Design review of an antibody Fv against a Neiella STAS domain-containing protein

The starting design is an antibody Fv that sits across a mostly helical face of a STAS domain-containing protein from Neiella, with VH supplying most of the interface.

Target sequence: MKMNWQDSALVTELTKQGNRWLLAGAFDRFSLMSVWPQLKALPTGSDITLDLQKLGRVDSAGLAGLVQLRIKAEQQQVALNFENVPQQLCHMAHLFNVDVLLALPRQNTSEVENS

Starting design: VH: EVKLHQSGAELVNPGASVKISCKAPGYISILLPMEWVKQRPGHGLEWIGEIWPFVDLANYNEKFKDKATFTADTSSNTAYMQLSSLTSDDSAVYYCAKFDFLYWGQGTTVTVSS VL: DIELTQSPSSMYASLGERVTITCKASQDISNQLNWFQQKPGKSPKTLIYHANLLKDGVPSRFSGSGSGQDYSLIISSLEFEDMGIYYCLQDGSYPFTFGGGTKLELK

Predicted structure:
Amino acid sequence: MKMNWQDSALVTELTKQGNRWLLAGAFDRFSLMSVWPQLKALPTGSDITLDLQKLGRVDSAGLAGLVQLRIKAEQQQVALNFENVPQQLCHMAHLFNVDVLLALPRQNTSEVENS
Amino acid sequence: EVKLHQSGAELVNPGASVKISCKAPGYISILLPMEWVKQRPGHGLEWIGEIWPFVDLANYNEKFKDKATFTADTSSNTAYMQLSSLTSDDSAVYYCAKFDFLYWGQGTTVTVSS
Amino acid sequence: DIELTQSPSSMYASLGERVTITCKASQDISNQLNWFQQKPGKSPKTLIYHANLLKDGVPSRFSGSGSGQDYSLIISSLEFEDMGIYYCLQDGSYPFTFGGGTKLELK
Repeated sequence: MKMNWQDSALVTELTKQGNRWLLAGAFDRFSLMSVWPQLKALPTGSDITLDLQKLGRVDSAGLAGLVQLRIKAEQQQVALNFENVPQQLCHMAHLFNVDVLLALPRQNTSEVENS
Repeated sequence: EVKLHQSGAELVNPGASVKISCKAPGYISILLPMEWVKQRPGHGLEWIGEIWPFVDLANYNEKFKDKATFTADTSSNTAYMQLSSLTSDDSAVYYCAKFDFLYWGQGTTVTVSS
Repeated sequence: DIELTQSPSSMYASLGERVTITCKASQDISNQLNWFQQKPGKSPKTLIYHANLLKDGVPSRFSGSGSGQDYSLIISSLEFEDMGIYYCLQDGSYPFTFGGGTKLELK
């Protein structure tokens, strides 16, 4: 029996529980287009928390999606907050100078005393 | 103010190809999608598709998938649309748009001689 | 594909009149609806985004309303410079689609 590792690919899901949204699985160049329509549908004037604790894979396309989401939230007066942000995403945000725009923790969000 | 600058008008023969450019300002715009729209004279507007320039990720309207090809040059913050195998039905004004259609380019008129 | 039906396809109105243009979506688009004005030889100009948000710099006589499948663009008191063609666009589902347009002419 041949192993088929592609069959274990992460499935991207967005779950909306009131003002708490959970983005799970992959958020990358292969999944961005499938989830983006639901993700960008921010209710005007709301407070939305996007919880990323179940995010398994993210790349620069996922970062681009979050940048556009932040800009859209600003336009629509949505108080958007990210929680449980993966370290890889924080690192990419810093490299592209969008960490302040995204209101993300600095790289090495724990005690960076010597920097 | 965001200003999108498109390449100039094209007069081309049937069967040829044309490449339209759209330049956007600012480094952040390379992370955001560029939309492409067709308008034939006396007709409405049609969404051709979009490109996310930095990640070079394109999403095409099925109607245009064999007609249009999107590319981007992030160093110049410029997106491109190539239209191939031109026919008279491709004679139109083509627009780029950005920031969820809040800003539009000035348009590029393509005329396919008959 | 989501079909947007604009009504009317054309209309005449007098200066100072209240004008209402409608856009009906074939399914719920959750306020992912934009309105544009286009004058002859010009690119589209965005008036309203997200169904009811006025783009900065657009006169306050323009407003948007609606939800779900039913949306309206309202001009509270028509001005001469408001003549042109008005389009709606849904950007809630791929592929993005435009309404057929509404030509607004002076009576």

Numbering runs sequentially along each chain, without an antibody numbering scheme. Binder residues are marked VH or VL, and all others belong to the target. CDR-H1 lies against the helix carrying A64, V67, Q68 and I71, while CDR-H2 covers a neighbouring patch that includes R29, M33, W36 and S60. VH D100 forms a salt bridge with K72, and VL meets the target around P37, K40, Q75 and Q76.

Every structure and outcome here reflects a computational model's view of the interface, and none comes from a lab measurement. Each candidate is built on the running best and compared with it, and its substitutions carry forward only if it takes that place.

1. The first candidate combines VH Y27R, VL L53A and VL G92Q. In the starting design, VH Y27 hydrogen-bonds to the backbone of N97, VL L53 rests against Q76, and VL G92 grazes P37. For these substitutions, the model expects binding to fall. It cannot place the variant reliably, so there are no new contacts to show which change is responsible. The starting design remains the running best.

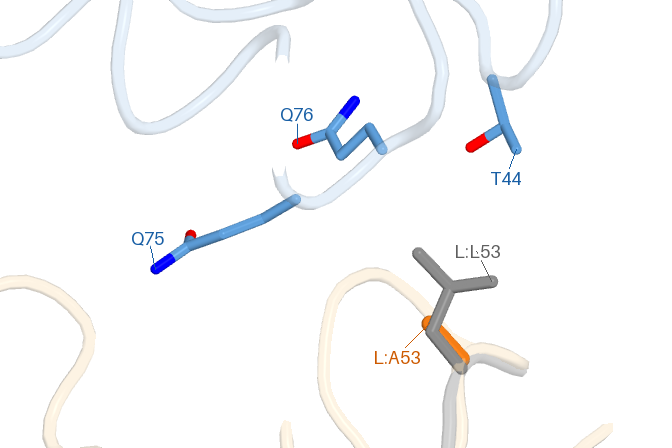
VL L53A near T44, Q75 and Q76, with the variant overlaid on the earlier pose and the old side chain in gray, the new one in orange and target residues in blue. In every panel, a dashed line is a polar contact in that particular model; the text follows the consensus of the predictions, so the two can differ.

2. VH L32I alters a leucine that lies against V67, Q68 and I71. The complex bearing this substitution is likely looser than with the running best. No dependable arrangement emerges. Isoleucine is similarly hydrophobic but branches closer to the backbone, which suggests that shape matters where this loop meets the helix.

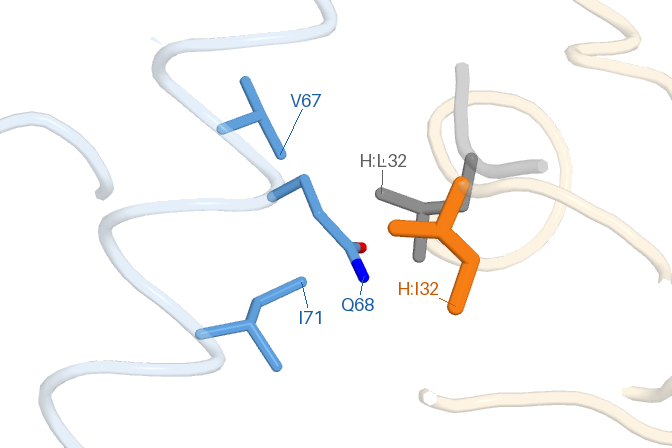
VH L32I beside target V67, Q68 and I71.

3. VH P33S replaces a CDR-H1 proline that rests on Q68. Predicted binding with the serine improves greatly. Both its side chain and its backbone hydrogen-bond to Q68, and elsewhere VL Q32 comes into contact with A41. Proline has neither a hydroxyl nor a backbone NH, so the likely gain lies in giving the glutamine's amide polar partners within the interface. This candidate becomes the running best.

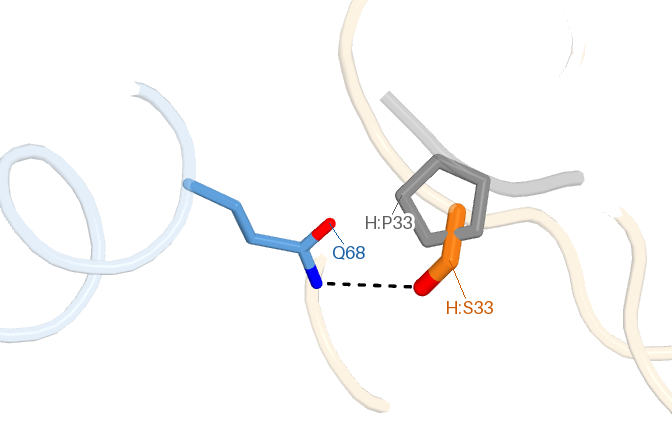
VH P33S beside target Q68.

4. VH F99L puts a smaller hydrophobic residue in place of a CDR-H3 phenylalanine that contacts I71. For this substitution, the model expects binding to hold. The leucine still reaches I71. VH D100 settles against K72 but loses its hydrogen bond to Q68, while VH L102 and VL Y49 lose their packing with Q75. An aromatic ring appears unnecessary here, and the running best is unchanged.

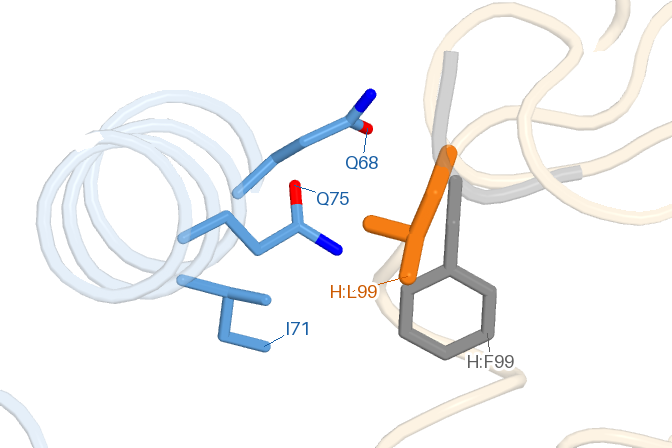
VH F99L with target Q68, I71 and Q75.

5. VH L31K, VH F54L and VH D100Y come together. VH L31 touches V67, VH F54 lies against S60 and F96, and VH D100 hydrogen-bonds to Q68 and pairs with K72. The resulting complex is likely much looser than with the running best, and its geometry is uncertain. A charge beside V67, a lost ring near F96 and a lost salt bridge are all plausible costs, but they cannot be separated.

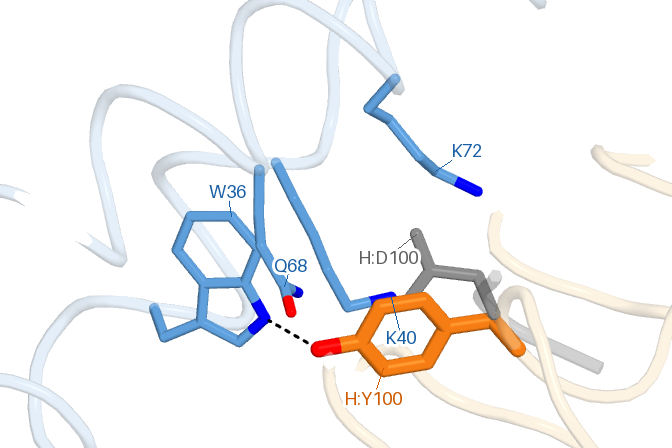
VH D100Y among target W36, K40, Q68 and K72.

6. VH L57D introduces an acid where a CDR-H2 leucine leans on R29. Predicted binding with the aspartate worsens sharply, and the model finds no reliable placement for the Fv. A nearby arginine does not guarantee a useful salt bridge. Its side chain also offers a nonpolar stem, which leucine may cover better than a short, strongly hydrated aspartate can.

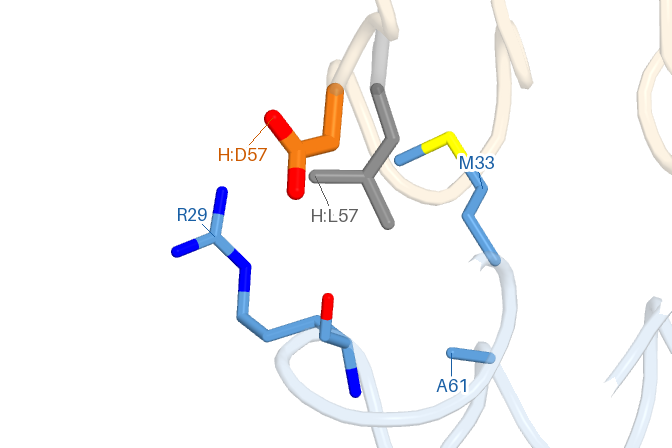
VH L57D near target R29, M33 and A61.

7. This candidate carries VH Y27S, VH S33V and VH N59H. In the running best, VH Y27 hydrogen-bonds to the backbone of F96, VH S33 bonds to Q68, and VH N59 contacts M33. For this set, the model expects binding to fall steeply. The Fv sits differently, with VH V33 only brushing S60 and neither VH S27 nor VH H59 keeping a consistent contact. Losing the serine hydroxyl may contribute, though the other substitutions could matter as much.

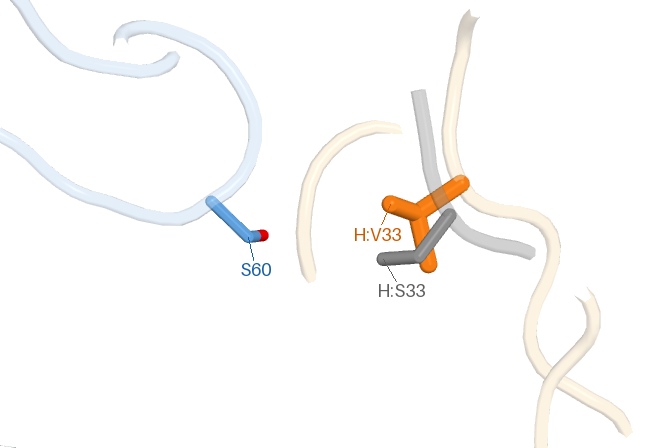
VH S33V near target S60, with the earlier binder overlaid on the variant's pose.

8. VH L31Y, VH S33T and VH L57I change the residues that meet V67, Q68 and R29, respectively. The complex with these substitutions is likely far looser than with the running best. The binder adopts another pose, leaving only glancing contacts from VH Y31 to Q68, VH T33 to A64 and VH I57 to L101. Threonine keeps a hydroxyl yet does not reproduce the serine's bonds in this combination. No single substitution can be blamed.

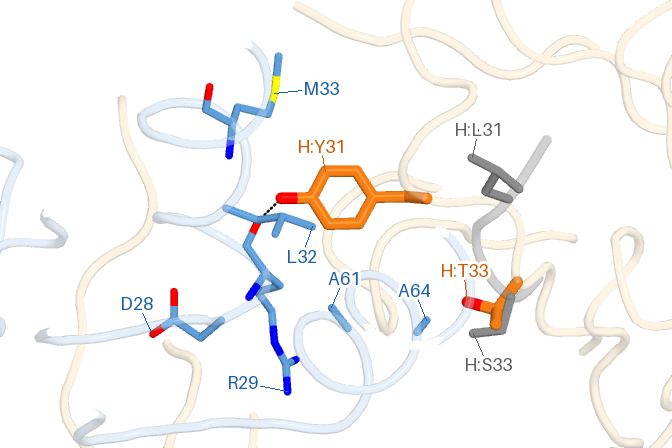
VH L31Y and VH S33T near target R29, L32, M33 and A64, with the earlier binder overlaid on the variant's pose.

9. VH L57K exchanges the leucine beside R29 for a long, basic side chain. Modelled binding with the lysine worsens greatly. The new residue lies against M33 instead of R29. Repulsion from the arginine is possible, but aspartate also fares badly, so the broader inference is that this site prefers leucine's nonpolar packing to either charge.

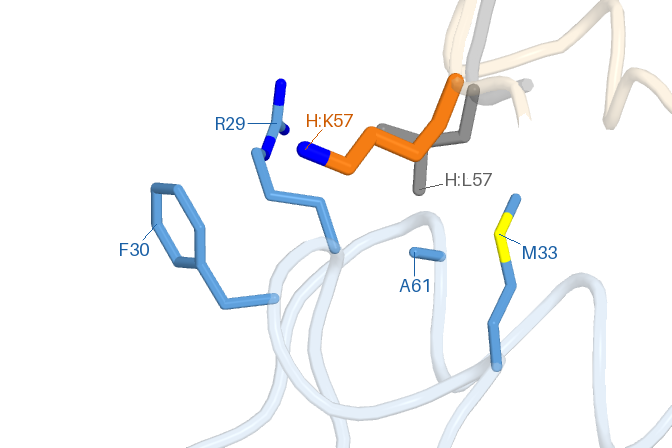
VH L57K with target R29, F30, M33 and A61.

10. VH L32V and VH W52F are joined by VL D91Y. VH L32 contacts Q68 and I71, and VH W52 spans target L32, W36, A64, G65 and Q68. VL D91 holds K40 through a salt bridge and a backbone hydrogen bond. Here the model expects a large fall in binding, and it offers no trustworthy pose. Shrinking two hydrophobic side chains while removing a charge pair probably costs too much, although each one's share is unknown.

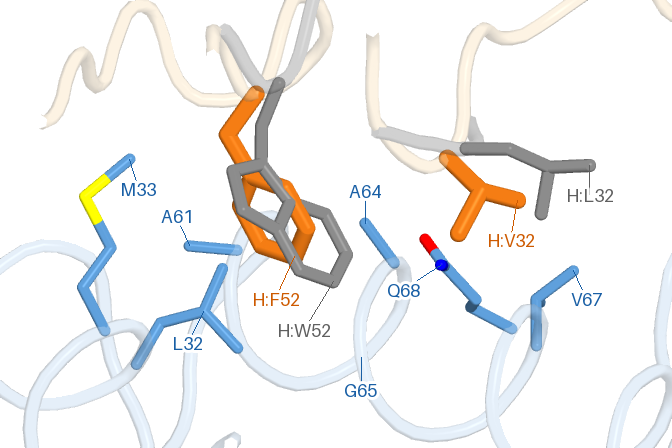
VH W52F and VH L32V near target L32, M33, A64, V67 and Q68, with the variant overlaid on the earlier pose.

11. VH L31Y, VH L57E and VL Q32D replace residues that rest on V67, R29 and A41, respectively. This complex is likely much looser than with the running best, despite some attractive contacts. VH Y31 covers A64, V67 and V98 and hydrogen-bonds to the F96 backbone, while VH E57 forms a salt bridge with R29. VH I28 also reaches I71, and VH F54 reaches A64. However, VL D32 has no stable partner, VH L102 leaves Q75, and VL H50 loses its hydrogen bond to Q76. The contacts alone do not explain so large a drop, though stripping water from the new acids may play a part.

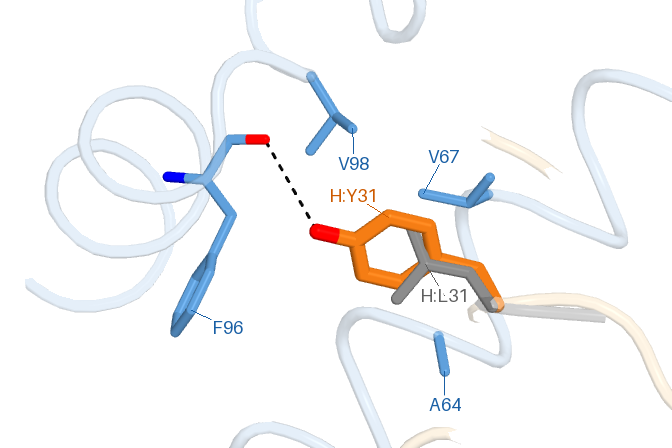
VH L31Y with target A64, V67, F96 and V98.

12. VH L31Y now comes with VH F99L and VL G92A. The old residues contact V67, I71 and, faintly, P37. Predicted binding with this combination improves. VH Y31 spreads over A64, V67 and V98, VH L99 meets both I71 and Q75, and VL A92 still only skims P37. VH I28 gains I71 and VH D100 nestles against K40 and K72, although its hydrogen bond to Q68 and the contact between VH L102 and Q75 disappear. Broader nonpolar coverage is a plausible reason, but the gain belongs to the set. All three substitutions enter the running best.

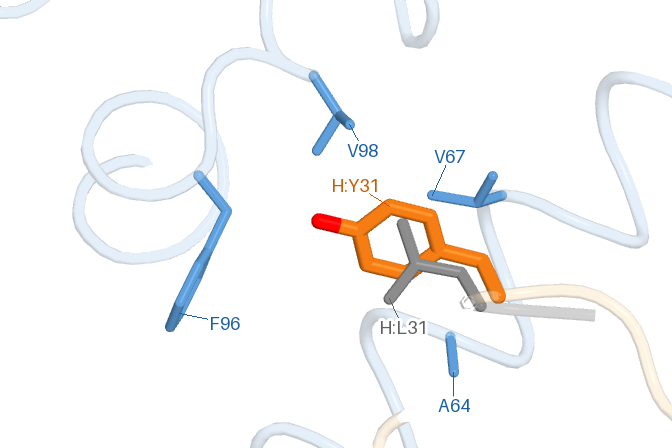
VH L31Y beside target A64, V67, F96 and V98.

13. VH F54D, VH L57I and VH L99W are made together. VH F54 lies against S60 and F96, VH L57 against R29 and M33, and VH L99 against I71 and Q75. For these substitutions, the model expects binding to fall a long way. VH I57 keeps only R29, while VH D54 scarcely reaches A64 and VH W99 just grazes Q75. VH V55 gains A64, but CDR-H1 loses the contacts from VH Y27 to F96, VH I28 to V67 and VH Y31 to A64. Packing seems to suffer across several loops, with no one cause isolated.

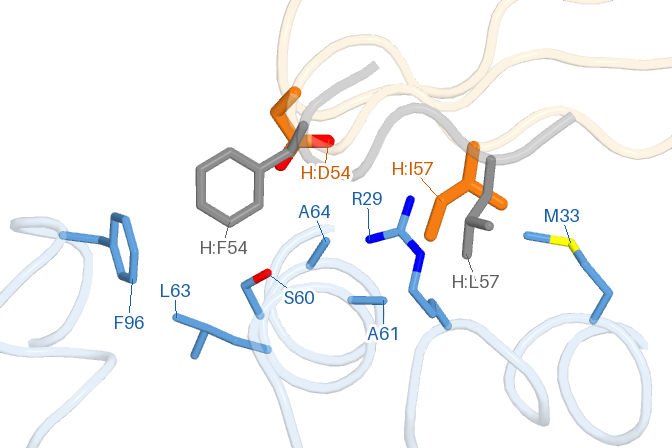
VH L57I and VH F54D near target R29, M33, S60, A64 and F96.

14. VH Y31V shrinks the tyrosine that covers A64, V67 and V98. The complex bearing valine is likely far looser than with the running best. Valine retains A64 and V67 but misses V98, and VH I28 loses I71. This single change suggests that the ring's reach matters in this background, though it does not compare tyrosine directly with the original leucine.

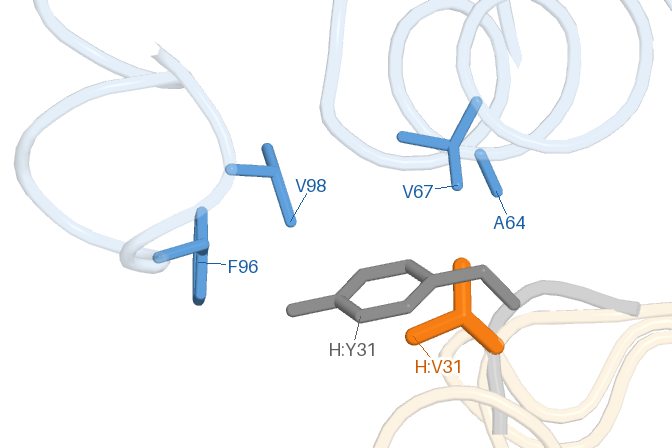
VH Y31V with target A64, V67, F96 and V98.

15. VH F101L changes a CDR-H3 residue that has no consistent contact with the target. Predicted binding with the leucine holds. It lightly touches Q75, and VH D100 gains hydrogen bonds to Q68 and, through its own backbone, Q75. Meanwhile VH I28 and VH L99 lose I71, and VH D100 loses its packing against K40. The gains and losses may cancel, and the substitution is not kept.

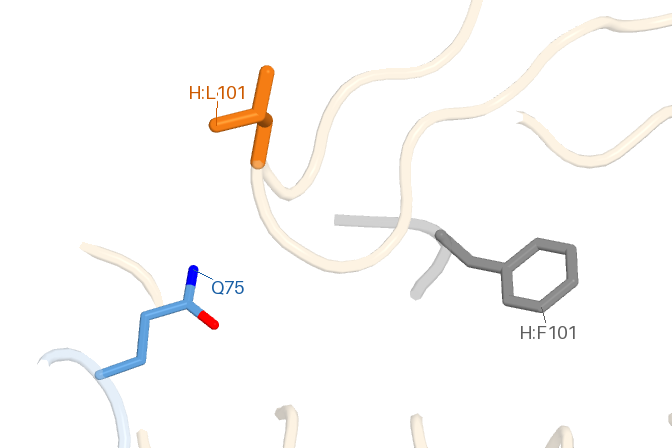
VH F101L near target Q75, with the earlier binder overlaid on the variant's pose.

16. VH S33G removes the side chain of the serine that hydrogen-bonds to Q68. For glycine, the model expects binding to fall sharply, and it cannot settle on a pose. Glycine retains a backbone NH, so merely avoiding proline appears insufficient. The hydroxyl probably matters, and added loop flexibility may also hurt.

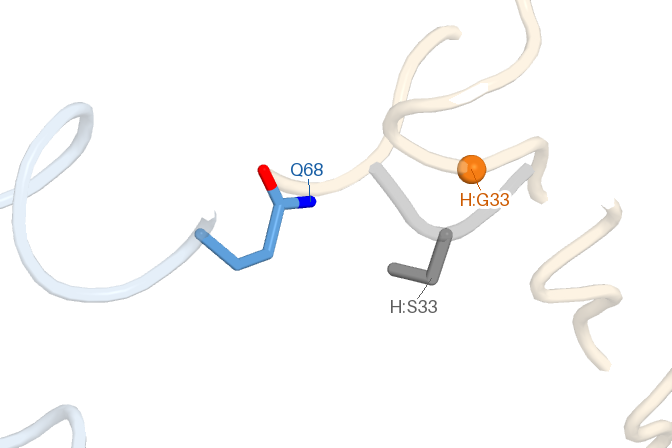
VH S33G beside target Q68.

The best design overall is candidate 12, which carries VH L31Y, VH P33S, VH F99L and VL G92A relative to the start. Its predicted binding is far better than the starting design's, and its interface is modelled with confidence.

Final design: VH: EVKLHQSGAELVNPGASVKISCKAPGYISIYLSMEWVKQRPGHGLEWIGEIWPFVDLANYNEKFKDKATFTADTSSNTAYMQLSSLTSDDSAVYYCAKLDFLYWGQGTTVTVSS VL: DIELTQSPSSMYASLGERVTITCKASQDISNQLNWFQQKPGKSPKTLIYHANLLKDGVPSRFSGSGSGQDYSLIISSLEFEDMGIYYCLQDASYPFTFGGGTKLELK

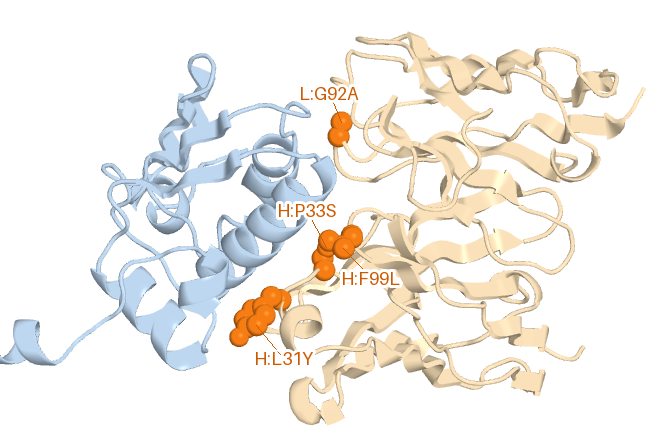
The whole final complex, with the target in pale blue, the binder in pale orange and side chains that differ from the start as orange spheres.

The predictions favor a binder that gives Q68 a small polar partner and surrounds it with well-fitted hydrophobic residues. The clearest preferences are serine at VH 33 to bond with Q68, tyrosine at VH 31 to span A64, V67 and V98, leucine at VH 32 against the helix, and leucine at VH 57 against R29 and M33. The modelled interface also rests on the aromatic rings of VH W52 and VH F54, and on the acids VH D100, which pairs with K40 and K72, and VL D91, which pairs with K40. These four are changed only in combinations, so their individual importance is less certain. VH 99 and VH 101 accept either phenylalanine or leucine.

The predictions disfavor proline or glycine at VH 33, valine at VH 31, isoleucine at VH 32 and a charge of either sign at VH 57, even with R29 close by.